The target is a PadR family transcriptional regulator from the Terrabacteria group.

Target sequence: MPLPPSSAMTELRRGVVEYCVLALLEVEDRYGFDLVRTMSAMGGLVTSQGTVYPLLNRLKESRLVSTSWRPGTGDRARKYYQLTAEGSLALARFRSEWRTFREMVELVLFPAGELR

Starting antibody Fv, numbered sequentially along each chain: VH: QVQLQQSDAELVKPGASVKISCKASGYDFDTGRLHWVKQKPEQGLEWIGYIKPYDGYTKYNEKFKGKATLTADKSSSTAYMQLNSLTSEDSAVYFCKMGADDYWGQGTTLTVSS VL: DIVMTQSQKFMSTSLGNRVSVTCKASQNIALLVAWFQQKPGQSPKTLIYSSDERESGVPDRFTGSGSGTDFTLTINNVQSEDLAEYFCQQYFRRPRTFGGGTKLEIK

A model of the two together, with the target as the first chain:
């Protein structure tokens, strides 16, 4: 029987998802709508589609991402997000810290022989 | 109208270096990313890396580190890819491409022959 | 590296028919697949991104579908100008990788 999501897991997910967004933006600049769809399609990372735009605004306010408009268009305007230099550094730091954190958590949570 | 115009085909000897250019027009060169892609006959497409012209930031496919160097000149709206220590395995068509939009250069054919 | 596999290297069909080109990723890539069309002697052209989003100017007879590891490009009402090679590409993780391509012939 599945348990309801805990507040601890909700907080952990919120803190990690921002860096998942930065990792996706390291691969390519992305339109906001497409980013929302992508995050929603990655099961277990977001609890609702409505949380993605506030997350993007936080990243922009923190200068970890920037926005720009599609060049040369006369009849459409789409805002896409880019990873900034600060965002790249934050992502690199998070990758290192996450690896250490994950390894230690797994050592504590799982008895010897249950890790795979 | 957005256009990516690449430099002409090159015929070079093994061991040499070549610099392929990609001149952008019709959009703000400082936005987005410019990708480079290698296509060998019958072997498909390989991503080489990208450059952000705004600040010169690059990321490379590890396979091409040391082989390719990406640069950009904002004043001329031109991106460059230098390929070093050429061998016959480097013979291919090379494309530049805007990352967020469907604009590809026309391709530059490189032939490395002794 | 994420391997993108297009198991059909060649496909043949008739005008007006429906054809499906498949692509399988070696791991879950959510929706982060693009489809390209390349006609002989030309640069690739993006048809589909984010699995099912048509690029501007692409006819509605091109549709994309799939999520996770299995992706499909479907061409309805095939036209003579659809003679081309079709590639999938993942852009979930560096390095971005392409499928081996599927050449479509029209009889």
């Amino acid at each position: 029987m599945p348990l309801p999501p805990s507040s601890a897991m909700t907080e952990l997910r919120r803190g990690v998802v921002e860096y998942c967004v930065l990792a996706l933006l390291e691969v390519e600049d992305r339109y906001g709508f497409d980013l929302v769809r992508t995050m929603s399609a990655m099961g277990g990372l977001v609890t609702s589609q409505g949380t993605v735009y506030p997350l993007l605004n936080r990243l922009k306010e923190s200068r970890l991402v920037s926005t720009s408009w599609r060049p040369g268009t006369g009849d459409r305007a789409r805002k896409y997000y880019q990873l900034t230099a600060e965002g790249s550094l934050a992502l690199a730091r998070f990758r290192s810290e996450w690896r250490t954190f994950r390894e230690m958590v797994e050592l504590v949570l799982f008895p010897a022989g249950e890790l795979r | 109208q957005v256009q990516l115009q690449q430099s002409d085909a090159e015929l070079v000897k093994p061991g040499a270096s070549v610099k392929i250019s990609c001149k952008a027009s019709g959009y703000d060169f400082d936005t987005g990313r410019l990708h480079w892609v290698k296509q060998k006959p019958e072997q498909g497409l390989e991503w080489i890396g990208y450059i952000k012209p705004y600040d010169g930031y690059t990321k490379y496919n590890e396979k091409f580190k040391g082989k390719a160097t990406l640069t950009a000149d904002k004043s001329s709206s031109t991106a460059y890819m230098q390929l070093n220590s050429l061998t016959s395995e480097d013979s291919a068509v090379y494309f530049c491409k805007m990352g967020a939009d469907d604009y590809w250069g026309q391709g530059t054919t490189l032939t490395v022959s002794s | 590296d994420i391997v993108m596999t297009q198991s059909q290297k060649f496909m043949s069909t008739s005008l007006g028919n429906r054809v499906s080109v498949t692509c399988k990723a070696s791991q879950n890539i959510a929706l982060l697949v693009a489809w390209f069309q390349q006609k002989p002697g030309q640069s690739p052209k993006t048809l589909i991104y984010s699995s099912d989003e048509r690029e501007s100017g692409v006819p509605d007879r091109f549709t994309g579908s799939g999520s996770g590891t299995d992706f499909t490009l479907t061409i309805n009402n095939v036209q003579s100008e659809d003679l081309a090679e079709y590639f999938c590409q993942q852009y979930f993780r560096r390095p971005r990788t392409f499928g081996g391509g599927t050449k479509l012939e029209i009889k």

All structures and binding effects here are computed, and none has been measured.

The first candidate is heavy-chain Y57F + light-chain F92H. Y57 rests on target S88, and F92 on target L24 and M42. Predicted affinity drops sharply. No reliable pose emerges, so any explanation is tentative, but polar histidine may suit that greasy patch poorly.

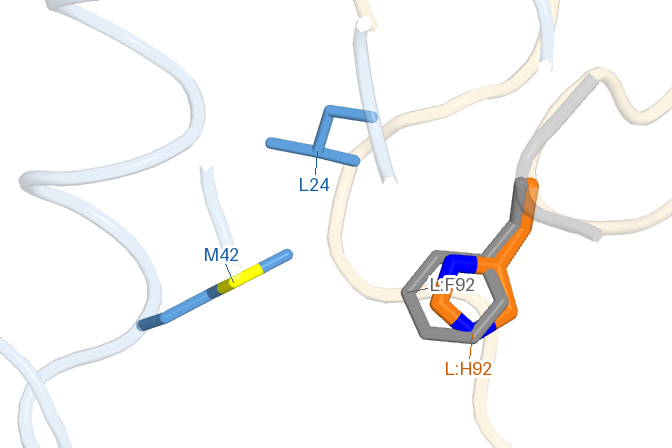
Light-chain F92H beside target L24 and M42, with the old side chain gray, the new one orange and target residues blue. Here and below, any dashes link polar atoms that lie close in one sampled model; the description keeps to bonds found in a majority of the models.

Next is heavy-chain Y27M + light-chain D52E. Y27 has no steady target contact, while D52 forms a salt bridge with target R37. The pair appears highly detrimental to predicted binding. The model cannot place the binder confidently, so contacts offer no explanation.

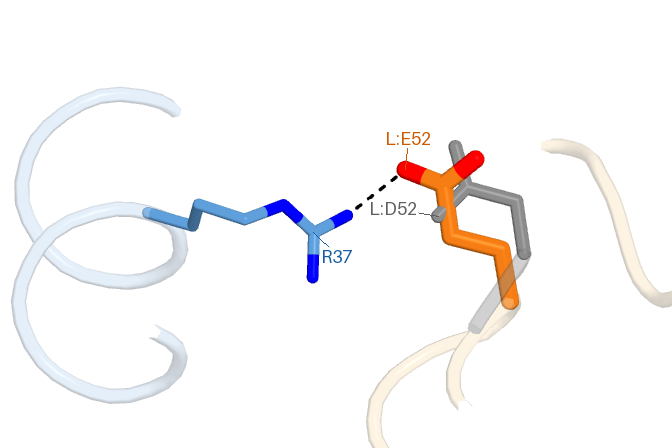
Light-chain D52E beside target R37.

Heavy-chain Y57S + light-chain L32H replaces the ring on target S88 and a leucine lying against target R30 and T38. With these in place, the binder is predicted to bind worse. H32 hydrogen-bonds to both of the leucine's partners, but S57 loses touch with the target, and heavy-chain Y50, K52 and K59 lose their bonds to target E26 and L83. Those losses may outweigh the gains.

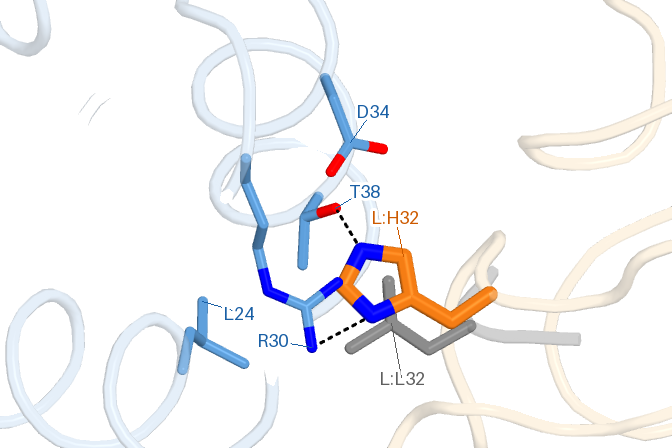
Light-chain L32H with target L24, R30, D34 and T38.

Heavy-chain D28V changes a CDR-H1 residue with no steady target contact. The complex is predicted to form more readily, and this becomes the working design. Valine makes no steady contact either, so the interface does not explain the gain.

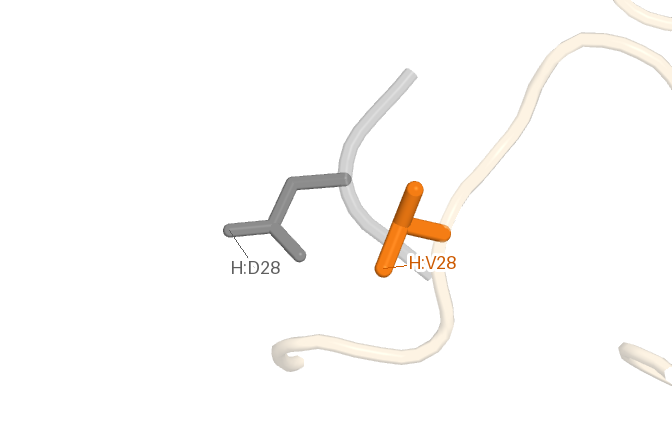
Heavy-chain D28V, with no target residue near enough to draw.

In heavy-chain Y57F + light-chain Y91R, the first tyrosine touches target S88, while the second lies against target R30 and bonds to it through the backbone. Predicted affinity is essentially unchanged, so the working design stays. F57 only grazes S88. R91 keeps the backbone bond and pairs with target E28, but heavy-chain R33 loses its own bridge to E28, suggesting an even trade.

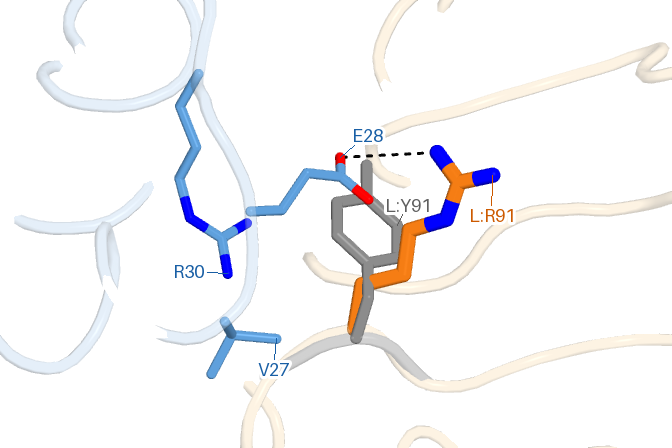
Light-chain Y91R with target V27, E28 and R30.

Heavy-chain K52W replaces a lysine that hydrogen-bonds to the backbone of target L83. It appears detrimental to predicted binding. Tryptophan just brushes target S66 and L83, and heavy-chain R33 loses its packing and salt bridge with target E28. The bulky ring probably fits poorly, despite new tyrosine contacts elsewhere.

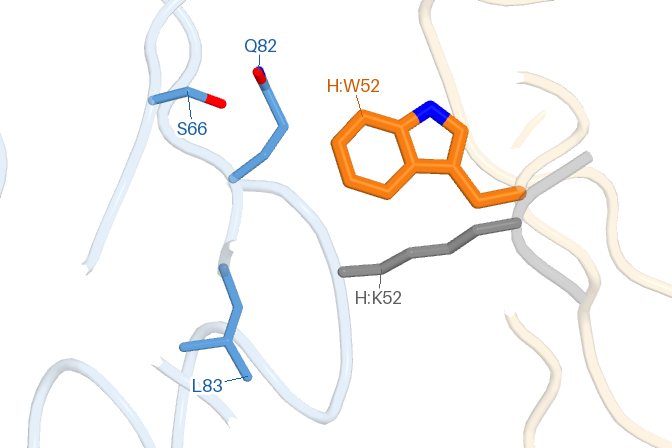
Heavy-chain K52W with target S66, Q82 and L83.

Heavy-chain R33A + D55N involves an arginine that bonds to the target backbone at L25, E26 and V27 and bridges to target E28 and D29. D55 has no steady contact. The binder is expected to bind better, and both replacements join the working design. A33 only skims target R70, and N55 makes no steady contact. The pose shifts: heavy-chain K52 leaves target L83 for D29, light-chain Y49 meets target Y31, and light-chain S50 bonds to target R37. The new seating may repay the lost arginine contacts, though neither replacement is tested alone.

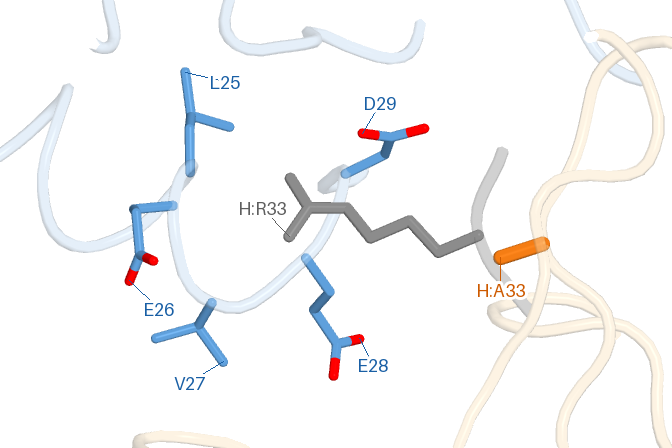
Heavy-chain R33A beside the target stretch from L25 to D29.

Light-chain Y49F + R94K changes the ring on target Y31 and an arginine that bridges to target E26 and bonds to the backbone of E26 and V27. The complex is predicted to form less readily. F49 extends its packing to target F33 and R78, but K94 only rests on V27. Losing arginine's polar network is a likely cost.

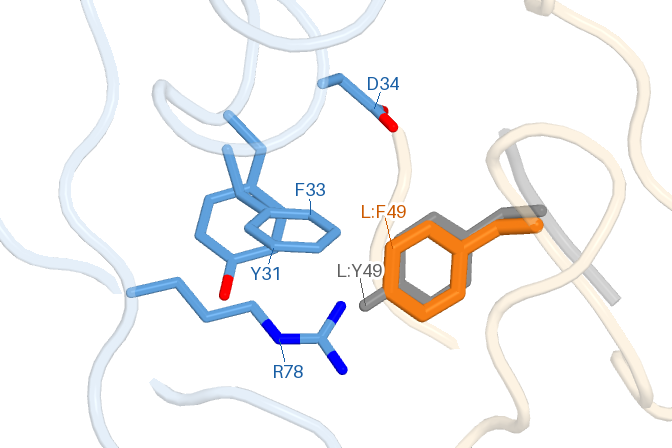
Light-chain Y49F with target Y31, F33, D34 and R78.

Heavy-chain K52R enlarges the side chain paired with target D29. Predicted affinity falls steeply. Arginine keeps that bridge and adds a bond to the target L25 backbone, but light-chain S50, E53 and Y91 lose contacts with target R37, F33 and D34, respectively. In this setting, the local gain seems to come at the light chain's expense.

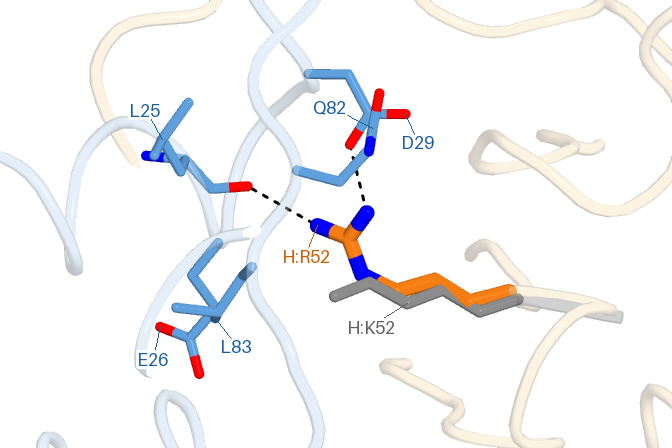
Heavy-chain K52R with target L25, D29 and L83, the old binder laid onto the new pose.

Next comes heavy-chain D101S + light-chain Y49M + F92H + R93L. D101 grazes target P71 and R78, Y49 rests on target Y31, F92 covers target L24 and M42, and R93 brushes target V27. The set appears very damaging to predicted binding, and no dependable pose results. F92H is a suspect, since the first candidate shares it, but it is never isolated.

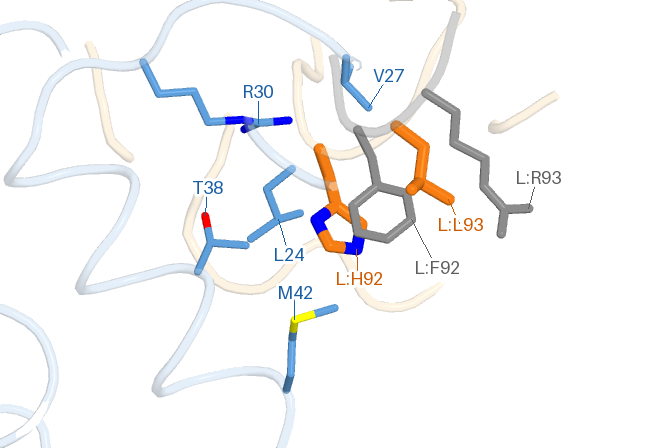
Light-chain F92H and R93L with target L24, V27 and M42.

Heavy-chain T31D + K52R + light-chain L31I + E55A touches both chains. T31 bonds through its backbone to target R70, K52 pairs with target D29, L31 lies on target R37 and A41, and E55 bridges to target R78. The binder is predicted to bind worse. In a shifted pose, D31 meets target S68, R52 keeps D29, and I31 trades A41 for target T38. A55 cannot hold R78 and light-chain S50 releases R37, which may account for the decline.

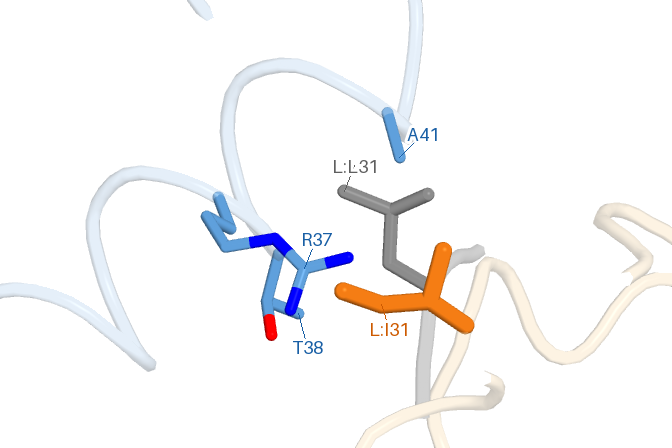
Light-chain L31I with target R37, T38 and A41.

In heavy-chain Y27I + A100M + light-chain L31D + S50E, the old residues contact target P71, Y80, R37 with A41, and D34 with R37, respectively. The complex is predicted to form far less readily. The pose shifts, I27 loses contact and M100 moves to target E28. D31 and E50 gain salt bridges to target R37 and R30, but E50 also crowds the like-charged D34. That repulsion, along with lost light-chain contacts to target Y31, F33 and R78, probably contributes.

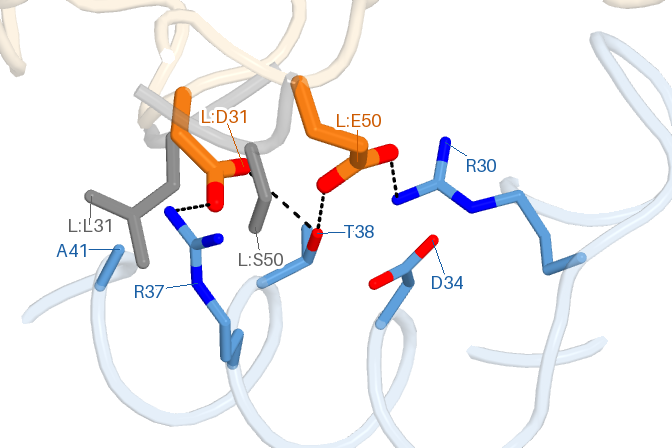
Light-chain S50E and L31D with target R30, D34, R37 and T38.

Heavy-chain Y50W + light-chain R94K alters two residues bonded to the target V27 backbone. Y50 also leans on target E28, and R94 bridges to target E26. Predicted affinity is reduced. W50 keeps the backbone bond but not the packing, and K94 hardly reaches V27. Again, lysine seems unable to reproduce arginine's bonds, though it is never tried alone.

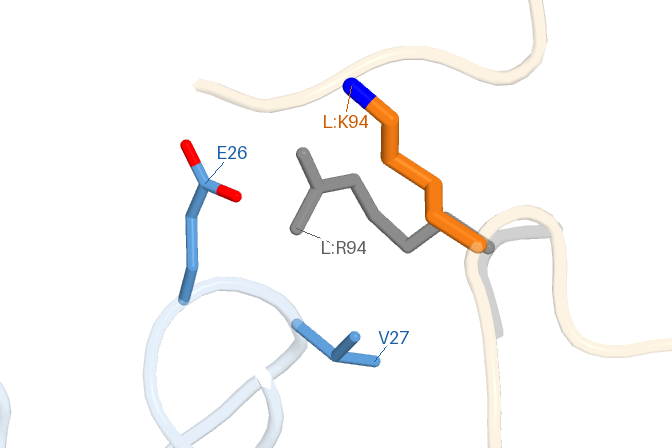
Light-chain R94K beside target E26 and V27.

Heavy-chain V28M revisits a residue without steady target contact. It appears inconsequential for predicted binding, so valine stays. Methionine reaches target P71, a contact that apparently adds little.

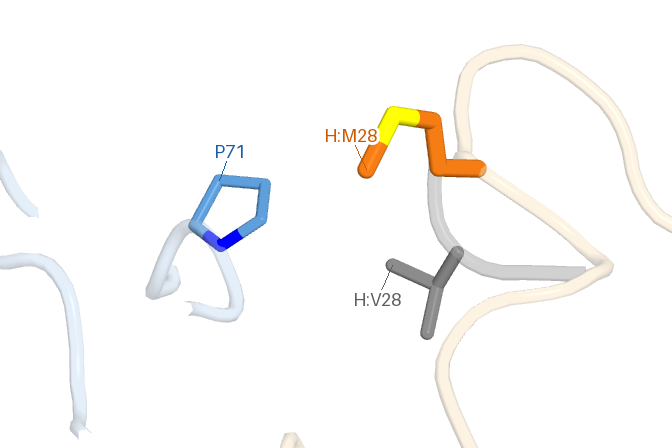
Heavy-chain V28M beside target P71.

Heavy-chain T31D + K52R + light-chain L32S + R96K replaces residues that contact target R70, D29, D34 with T38, and E28, respectively. The binder is expected to bind better, and all four are kept. The pose shifts, with D31 bonding to target S66 and resting on target Q82 and T84. R52 holds D29, bonds to the target L25 backbone and lies on target L83. S32 hydrogen-bonds to target R30, while K96 keeps E28 and adds packing on target V27. Because the same heavy-chain pair fared worse with L31I + E55A, its value seems to depend on the light-chain partners.

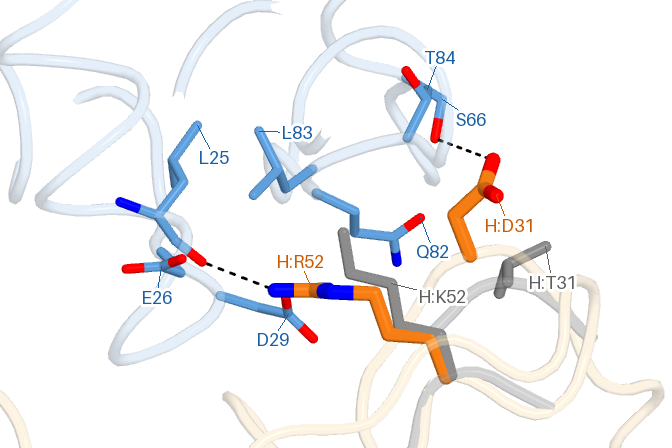
Heavy-chain K52R and T31D with target L25, D29, S66 and Q82, the old binder laid onto the new pose.

That candidate is the best overall, with a confidently modelled interface and far better predicted binding than the start. It carries heavy-chain D28V + T31D + R33A + K52R + D55N and light-chain L32S + R96K.

Final sequence: VH: QVQLQQSDAELVKPGASVKISCKASGYVFDDGALHWVKQKPEQGLEWIGYIRPYNGYTKYNEKFKGKATLTADKSSSTAYMQLNSLTSEDSAVYFCKMGADDYWGQGTTLTVSS VL: DIVMTQSQKFMSTSLGNRVSVTCKASQNIALSVAWFQQKPGQSPKTLIYSSDERESGVPDRFTGSGSGTDFTLTINNVQSEDLAEYFCQQYFRRPKTFGGGTKLEIK

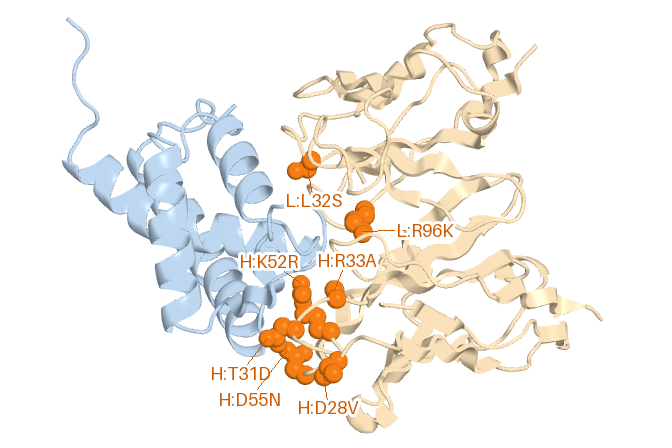
The final complex, with the target pale blue, the binder pale orange and changed side chains as orange spheres.

For this target, the predictions favor positive side chains facing its acidic residues: light-chain R94 and heavy-chain K59 at E26, light-chain K96 at E28, and heavy-chain R52 at D29, the last only alongside its accompanying replacements. The target's arginines are met by acids, with light-chain D52 and E53 at R37 and heavy-chain D101 at R70. The favored design has small residues at heavy-chain 33 and light-chain 32 and 50, and valine or methionine at heavy-chain 28. It keeps aromatic rings at light-chain 92 against target L24 and M42, light-chain 49 against target Y31, and heavy-chain 57 against target S88.

The predictions argue against tryptophan at heavy-chain 52 and, on evidence from combined replacements only, against light-chain histidine at 92, lysine at 94 and an acid at 50 beside target D34. They also suggest judging both chains together, since a new contact on one often comes with a loss on the other.